Swaps at the Interface Between a Minibinder and Ferrous Iron Transport Protein A

The target is ferrous iron transport protein A from Micrococcales, possibly one domain of it.
Target sequence: MTLHESPVGASFRVTAVRLSAPAALRLSEMGIRLGTLAYVSQRAAFGGRVVAVAGSRFALDGGTAGLIDVEALAGRP
Starting minibinder, 93 residues: EEEEVRRALREARERAREYRREIPDPRERREAILSFLAEYAMAYAKLARDEEGEAEFEVEVSEESPGPPIYRVKVSIVDGSIIVEVEEEEEEQ

Here is the predicted structure of the unmutated complex.
């Protein structure tokens, strides 16, 4: 499952970042990397998602969200 | 081009002020502002998509007392990926 497919309010763990190496590194430096725990707080423009990690919000466009694999943590359907 | 980005920035500030007036619950208001800033910054980054780099700017959403929250917006465009981070710069209170 990717972040693009995650519903608002879903808590998740990042299981893969399939972005290019430079993009994945940048995202990791900002706080989103393999193993990161977060939740989807809002839908964003262009099919994107806003995620909450610690005290920050990250907006990722739909293409980027589709390249981040996640595992739902609780309330798994 | 750049004119659309400037217009979008002006509209975001105006909408943030409206959200403060129209949403009495502070938590709900904060969530609306954070979401709007994130979406707004993404629109800006989309217009600048062909350049890699970072841009960082602060948005002060003014109110009377106590002092206003300060939001830091960091936009990164890396290899065609647009990543926007928004955080509130209040550590204590």
Every structure and every effect on binding described here is computed, not measured; plausible as they look, they remain predictions.

Q: The first template is the starting design. One candidate carries M42Q in helix 2 with V84I and E85D in strand 3. How does it compare?

A: It is expected to reduce affinity, and the template stays. In the template, binder M42 packs on the target's A59, L60 and D61, V84 pairs backbone to backbone with A59, and E85 hydrogen-bonds to S56 while packing on M30 and F58. The candidate's interface can't be modelled with confidence, so the loss can't be assigned to one swap. The shorter acid at 85 may reach S56 less well.

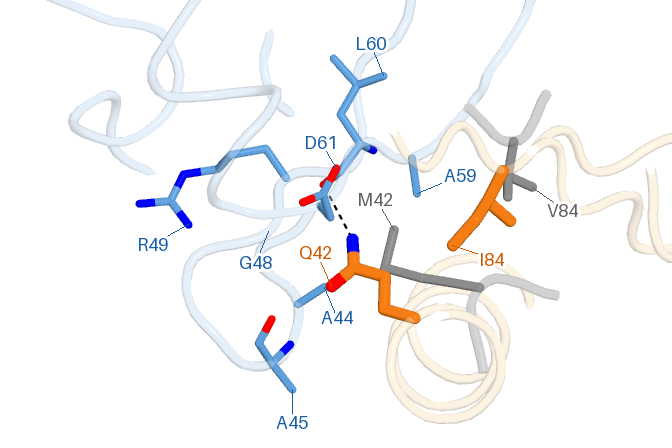
Binder swaps M42Q and V84I near target residues A44, A45, G48, R49, A59, L60 and D61, with the old side chains gray, the new ones orange and the target blue. The close-ups each come from a single predicted structure, whose polar contacts are dashed; some don't hold up in repeat predictions, and the text doesn't count them.

Q: Against the same template, what do E39D in helix 2 and D79E in a loop do together?

A: They are expected to leave affinity about unchanged, so the template stays. Binder E39 only grazes the target's A45; D39 packs on A44 and hydrogen-bonds to the backbone of A45. D79 hydrogen-bonds to S20 and packs on it, whereas E79 packs on S20 and P22 without that bond. Both swaps keep the negative charge, and the gains and losses may roughly cancel.

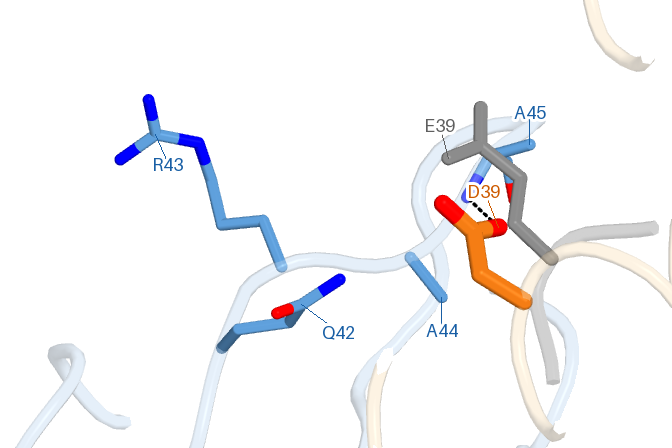
Binder swap E39D beside target residues Q42, R43, A44 and A45.

Q: The next candidate combines L34W and M42K in helix 2 with S81F and V84I in strand 3. What happens?

A: It is expected to reduce affinity strongly, and the template stays. L34 packs on the target's R57, M42 on A59, L60 and D61, and S81 lies close to L19, A23 and T64. None of these contacts can be placed reliably in the candidate. With four swaps the cause is open, though the much larger aromatic rings at 34 and 81 may crowd the interface.

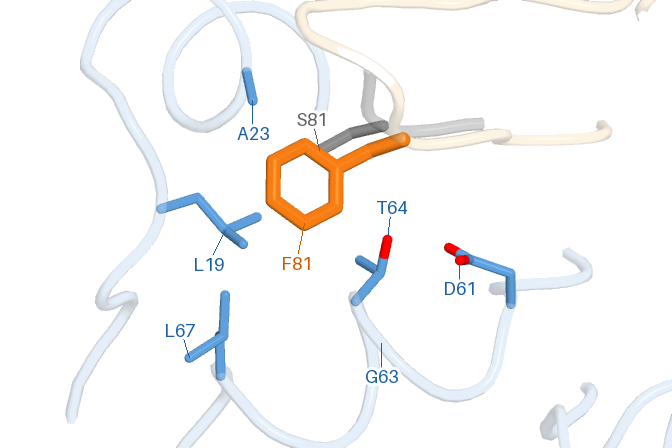
Binder swap S81F near target residues L19, A23, D61, G63, T64 and L67.

Q: What if the template takes A43F in helix 2 and V84W in strand 3?

A: Affinity is again expected to fall sharply, and neither swap is kept. Binder A43 sits lightly against the target's F46, and V84 pairs with A59 through the backbone. The candidate yields no trustworthy pose. Tryptophan is far bulkier than valine, so it may disturb the close strand pairing at 84, but phenylalanine at 43 could also contribute.

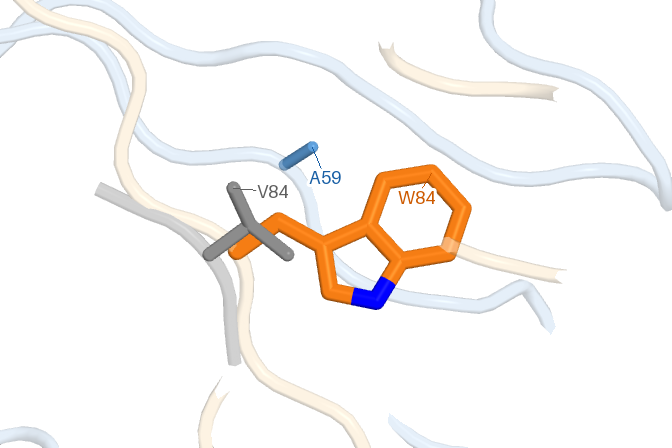
Binder swap V84W beside target residue A59.

Q: Now E31G in helix 2 meets E85K in strand 3. Does the pair help or hurt?

A: It is expected to enhance affinity, and both swaps enter the template. G31 gives up a salt bridge with the target's R57. K85 loses the hydrogen bond to S56 but makes one to the backbone of M30, still packing on M30 and F58; binder K74 also comes to pack on M30. The new contacts around M30 may outweigh the lost ones, though the swaps are not separated.

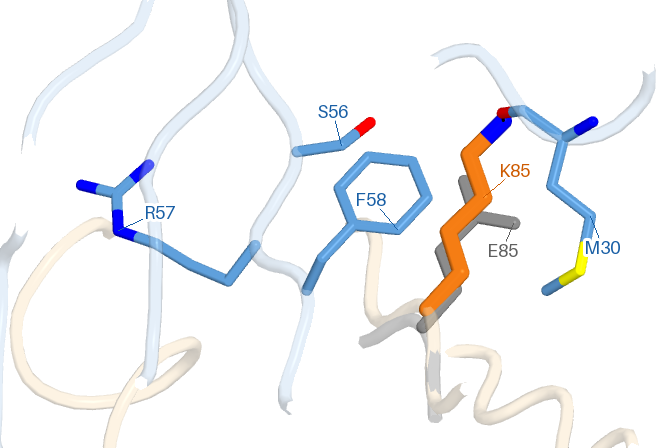
Binder swap E85K near target residues M30, S56, R57 and F58.

Q: On this new template, what follows from L34F and S35E in helix 2 plus K85V and E87P in strand 3?

A: Affinity is expected to drop a great deal, so the template holds. F34 still packs on the target's R57, but E35 loses hydrogen bonds to S41 and R57, V85 loses the one to M30's backbone, and P87 loses the one to S56. K74 also leaves M30. New contacts from E39 to A45, I82 to D61 and I83 to R26 don't compensate. Valine's side chain cannot hydrogen-bond, which may be part of the cost.

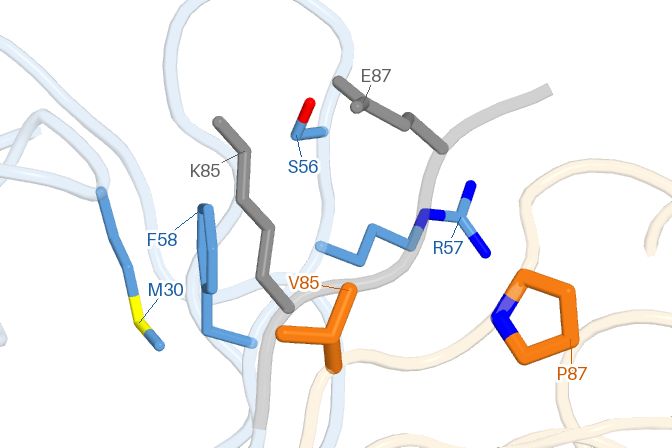
Binder swaps K85V and E87P near target residues M30, S56, R57 and F58.

Q: Consider F36N and K46A in helix 2, S76R in strand 2 and I83R in strand 3. How does this candidate fare?

A: It is expected to reduce affinity severely; nothing carries forward. In the template, I83 packs among the target's L27, M30 and L60, S76 hydrogen-bonds to R26, and K46 packs on F46, while F36 only brushes Q42. The new interface is not predicted with confidence. A likely problem is charge: R83 puts a positive group in a nonpolar patch, and R76 puts one near R26.

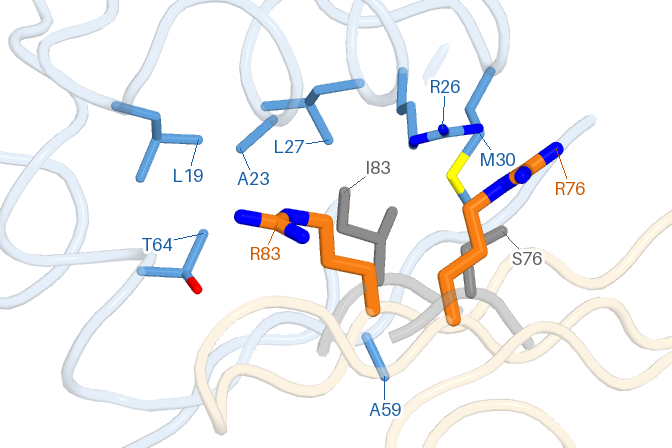
Binder swaps I83R and S76R near target residues L19, A23, R26, L27, M30, A59 and T64.

Q: What do K74R in strand 2 and V84M and K85Y in strand 3 do to the template?

A: They are expected to weaken affinity greatly, and the template remains. K74 packs on the target's M30 despite its like charge near R26, V84 pairs with and packs on A59, and K85 hydrogen-bonds to M30's backbone. The candidate has no dependable pose. Tyrosine lacks lysine's charged, flexible chain and may not replace its contacts, but the larger residue at 84 is also a suspect.

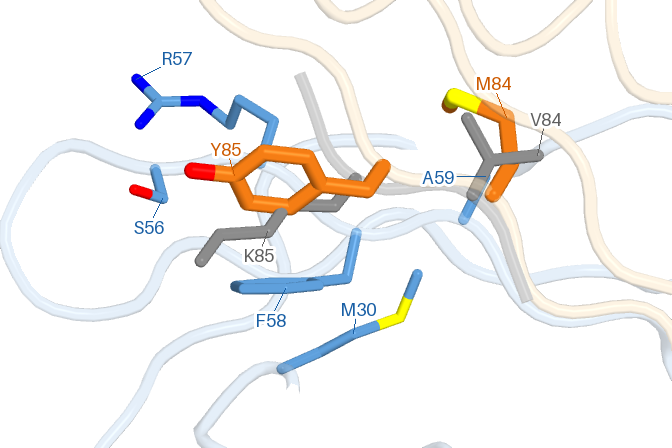
Binder swaps K85Y and V84M near target residues M30, S56, R57, F58 and A59.

Q: M42Q and K46R in helix 2 join K74Q in strand 2 and D79N in a loop. What is the result?

A: Affinity is expected to stay about level, so the template is kept. Q42 holds the target's A59 and D61 and trades packing on L60 for a hydrogen bond to its backbone. R46 still packs on F46, Q74 merely skims M30, and N79 keeps the bond to S20. Polar glutamine can offset some lost packing by hydrogen bonding, which may explain the balance.

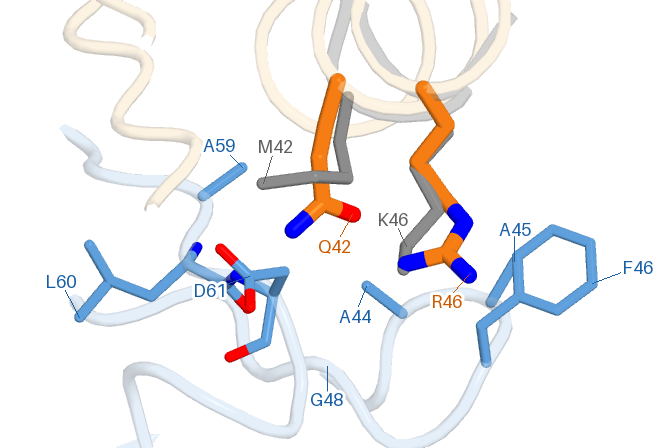
Binder swaps M42Q and K46R near target residues A44, A45, F46, G48, A59, L60 and D61.

Q: How does the template respond to G31T and S35E in helix 2 with V84F and V86E in strand 3?

A: This candidate is expected to reduce affinity by a wide margin, and the template stands. S35 hydrogen-bonds to the target's S41 and R57, while V84 and V86 pair through their backbones with A59 and R57; G31 lies loosely by R57. No reliable interface emerges after the swaps. The bulky ring at 84 may interfere with pairing, but the four changes can't be untangled.

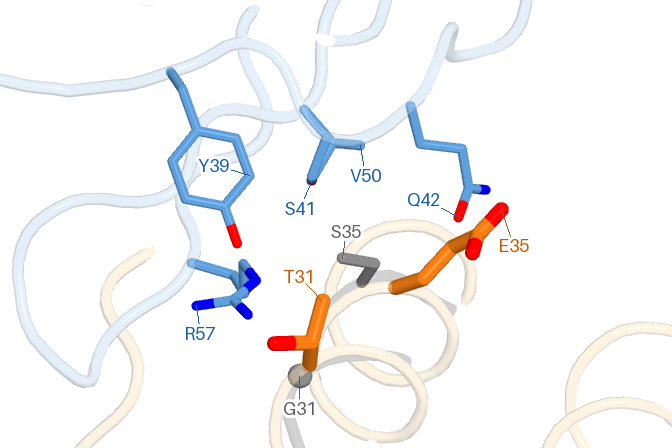
Binder swaps S35E and G31T, laid onto the earlier design's pose, near target residues Y39, S41, Q42, V50 and R57.

Q: Next come A38L and E39Q in helix 2, S76D in strand 2 and K85E in strand 3. Better or worse?

A: Much worse: affinity is expected to fall steeply, and the template is unchanged. A38 sits lightly by the target's V50, R57, F58 and A59, E39 hydrogen-bonds to Q42, S76 to R26, and K85 to M30's backbone. The candidate's contacts are too uncertain to read. Larger leucine may crowd position 38, and K85E also reverses a charge.

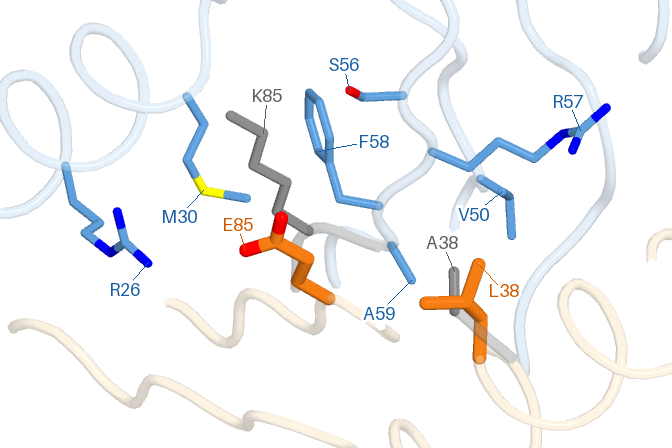
Binder swaps K85E and A38L near target residues R26, M30, V50, S56, R57, F58 and A59.

Q: Suppose only K74R in strand 2 and D79L in a loop are made. What changes?

A: Affinity is expected to be about the same, and the template stays. R74 still packs on the target's M30. L79 gives up the hydrogen bond to S20 and packs on P22 instead, and binder M42 additionally reaches A44. Nonpolar leucine suits proline, which may make up for the lost polar contact.

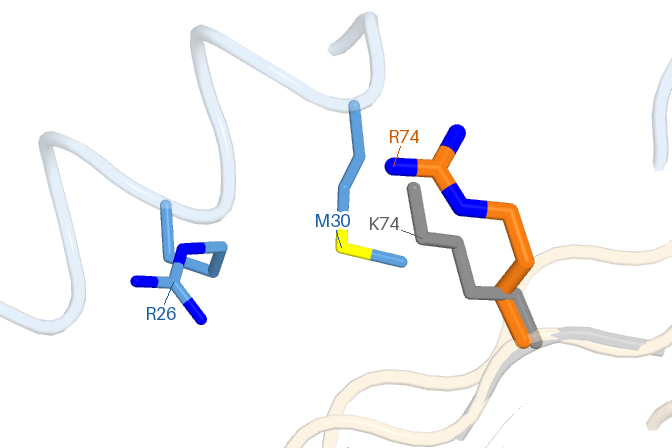
Binder swap K74R beside target residues R26 and M30.

Q: A candidate has E4D in helix 1, M42Y in helix 2, K74R in strand 2 and E87R in strand 3. What does it do?

A: It is expected to enhance affinity, and all four swaps join the template. Y42 packs on the target's A44, G48, A59, L60 and D61 and hydrogen-bonds to A45's backbone, a wider reach than M42's. R74 keeps M30, while R87 loses its bond to S56 and residue 4 touches nothing. I82 gains backbone pairing with D61; S35 stops packing on Q42. Tyrosine's large ring and polar hydroxyl may help most, though no variant isolates it.

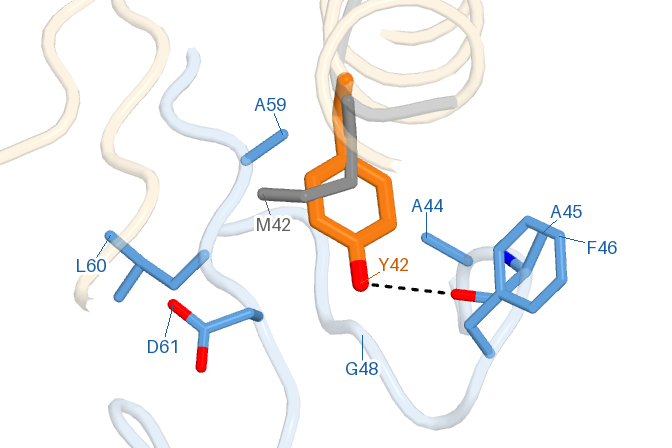
Binder swap M42Y near target residues A44, A45, F46, G48, A59, L60 and D61.

Q: With that template, what is the effect of Y19K in helix 1 and L34A, S35D and A43I in helix 2?

A: Affinity is expected to improve, and the four swaps are carried forward. D35 forms a salt bridge with the target's R57 and keeps the hydrogen bond to S41. A34 still packs on R57, I43 newly packs on A45, and K19 passes near S41 and Q42. Elsewhere, A8 packs on F46 and E39 bonds to A45's backbone. The acid opposite arginine is a plausible contributor, not a proven one.

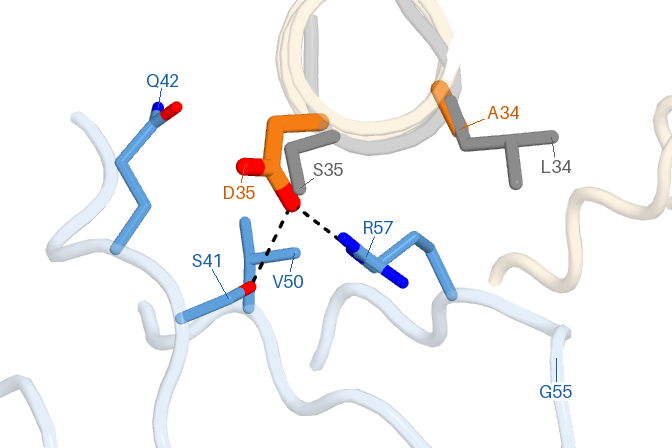
Binder swaps S35D and L34A near target residues S41, Q42, V50, G55 and R57.

Q: What comes of E39D in helix 2, E54Y in strand 1, and I83A and V86A in strand 3?

A: A large loss of affinity is expected, and the template remains. E54 forms a salt bridge with the target's R26, I83 packs on L27, M30 and L60, E39 contacts Q42, A44 and A45, and V86 pairs with R57. The altered interface has no convincing model. Tyrosine removes the charge facing R26 and alanine fills less of the nonpolar patch, so either may matter.

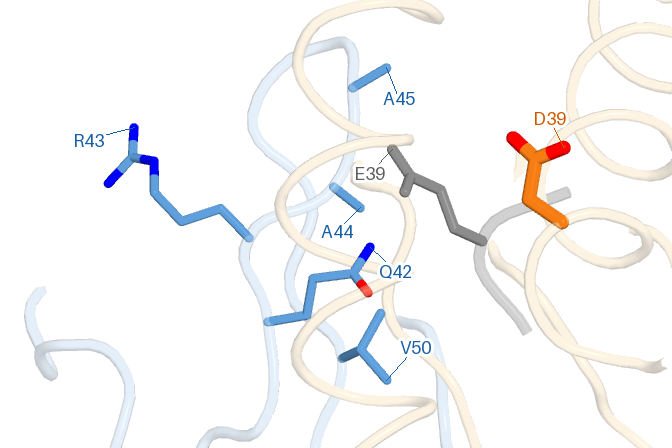
Binder swap E39D, laid onto the earlier design's pose, near target residues Q42, R43, A44, A45 and V50.

Q: A38I and E39S in helix 2 are paired with S76I in strand 2 and V86D in strand 3. Where does this lead?

A: It is expected to reduce affinity, so the template is retained. I38 packs more fully on the target's V50, R57, F58 and A59, and D86 keeps its backbone pairing with R57. But S39 loses A44 and A45, I76 loses the hydrogen bond to R26, and A34, Y42 and E54 each lose a contact. Short serine probably can't span what glutamate does at 39.

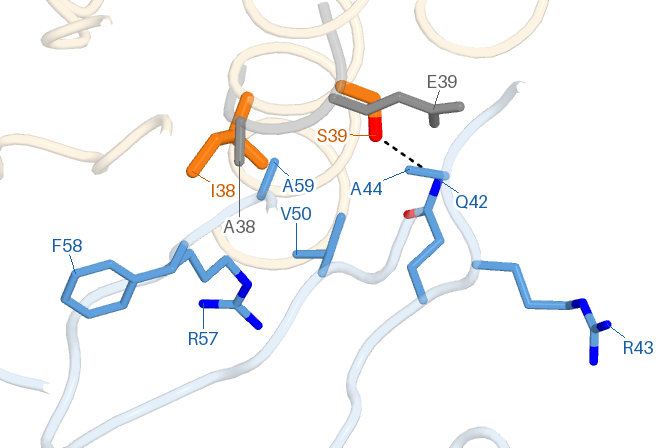
Binder swaps E39S and A38I near target residues Q42, R43, A44, V50, R57, F58 and A59.

Q: Three loop swaps come together: E60K, I70T and E89I. Do they matter?

A: They are expected to enhance affinity, and all three enter the template. Yet none of these residues touches the target before or after, so the contacts offer no explanation.

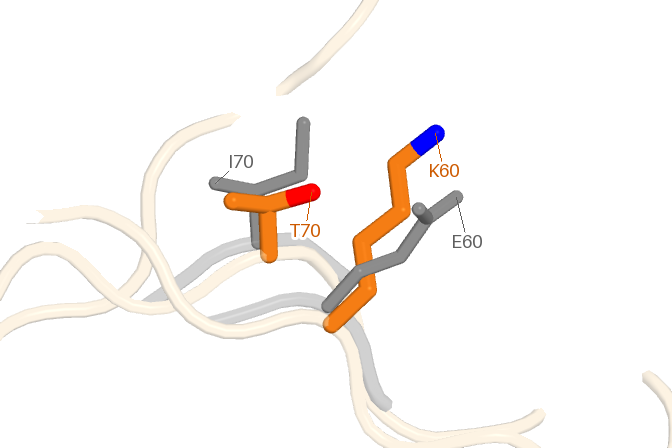
Binder swaps E60K and I70T, with no target residue close enough to be drawn.

Q: Finally, what do R17E in helix 1 and K46T in helix 2 do?

A: Affinity is expected to hold about steady, and the template stays. Residue 17 has no target contact either way, and T46 still packs on the target's F46, though Y42 loses L60. The preserved contact with F46 may be why little changes.

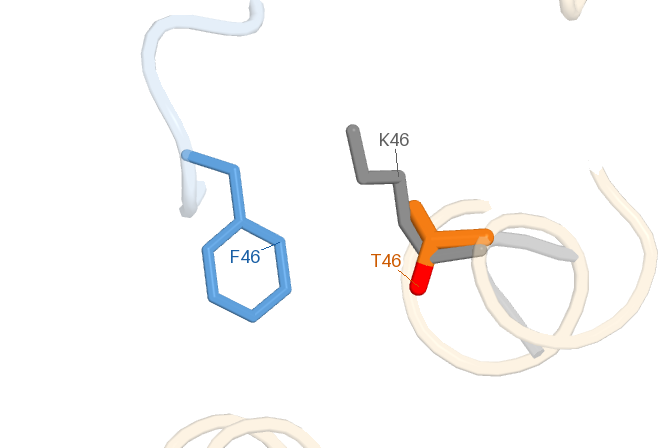
Binder swap K46T beside target residue F46.

The best design overall is therefore the template containing the three loop swaps, and its affinity is expected to be far higher than the starting design's.
Final minibinder: EEEDVRRALREARERAREKRREIPDPRERRGAIADFLAEYAYIYAKLARDEEGEAEFEVKVSEESPGPPTYRVRVSIVDGSIIVKVREIEEEQ

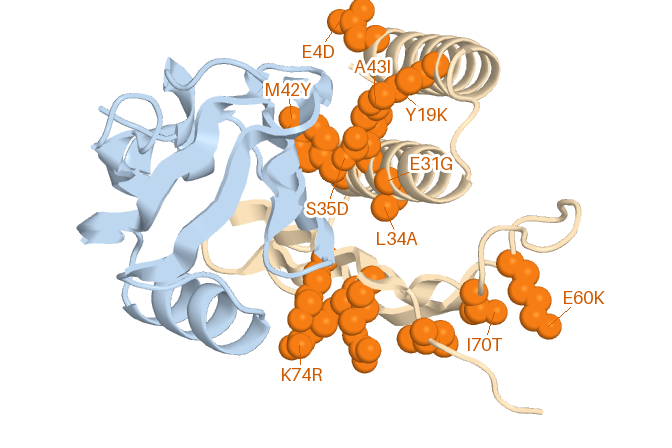
The whole final complex, with the target pale blue, the binder pale orange, and side chains that differ from the start shown as orange spheres.

What does this target want from a binder? The predictions favor a strand 3 that pairs closely with the target's edge. V84 and V86 pair with A59 and R57, and every candidate altering either one loses, always alongside other swaps. Isoleucine, methionine, phenylalanine and tryptophan all appear in losing candidates at 84, so valine is the safer choice. I83 should stay bulky and nonpolar against L27, M30 and L60; arginine and alanine there both accompany large losses.

Around the target's positive residues, the predictions favor well-sized acids: E54 facing R26, and D35 facing R57 and S41. Longer glutamate at 35 appears only in losing candidates. S76 is best left as a small polar partner for R26, since arginine, aspartate and isoleucine all come with losses. At 85, lysine reaching M30's backbone looks best, with the caution that it arrived beside E31G.

On helix 2, a broad side chain with a polar end suits position 42, where tyrosine covers A44 through D61; glutamine is tolerated in one setting. Glutamate at 39 is a sound default, and a small residue at 38 avoids crowding. Positions 46 and 79 look forgiving: arginine or threonine at 46, and glutamate, asparagine or leucine at 79, cost little. Most swaps were tried in groups, so these are leanings, not rules.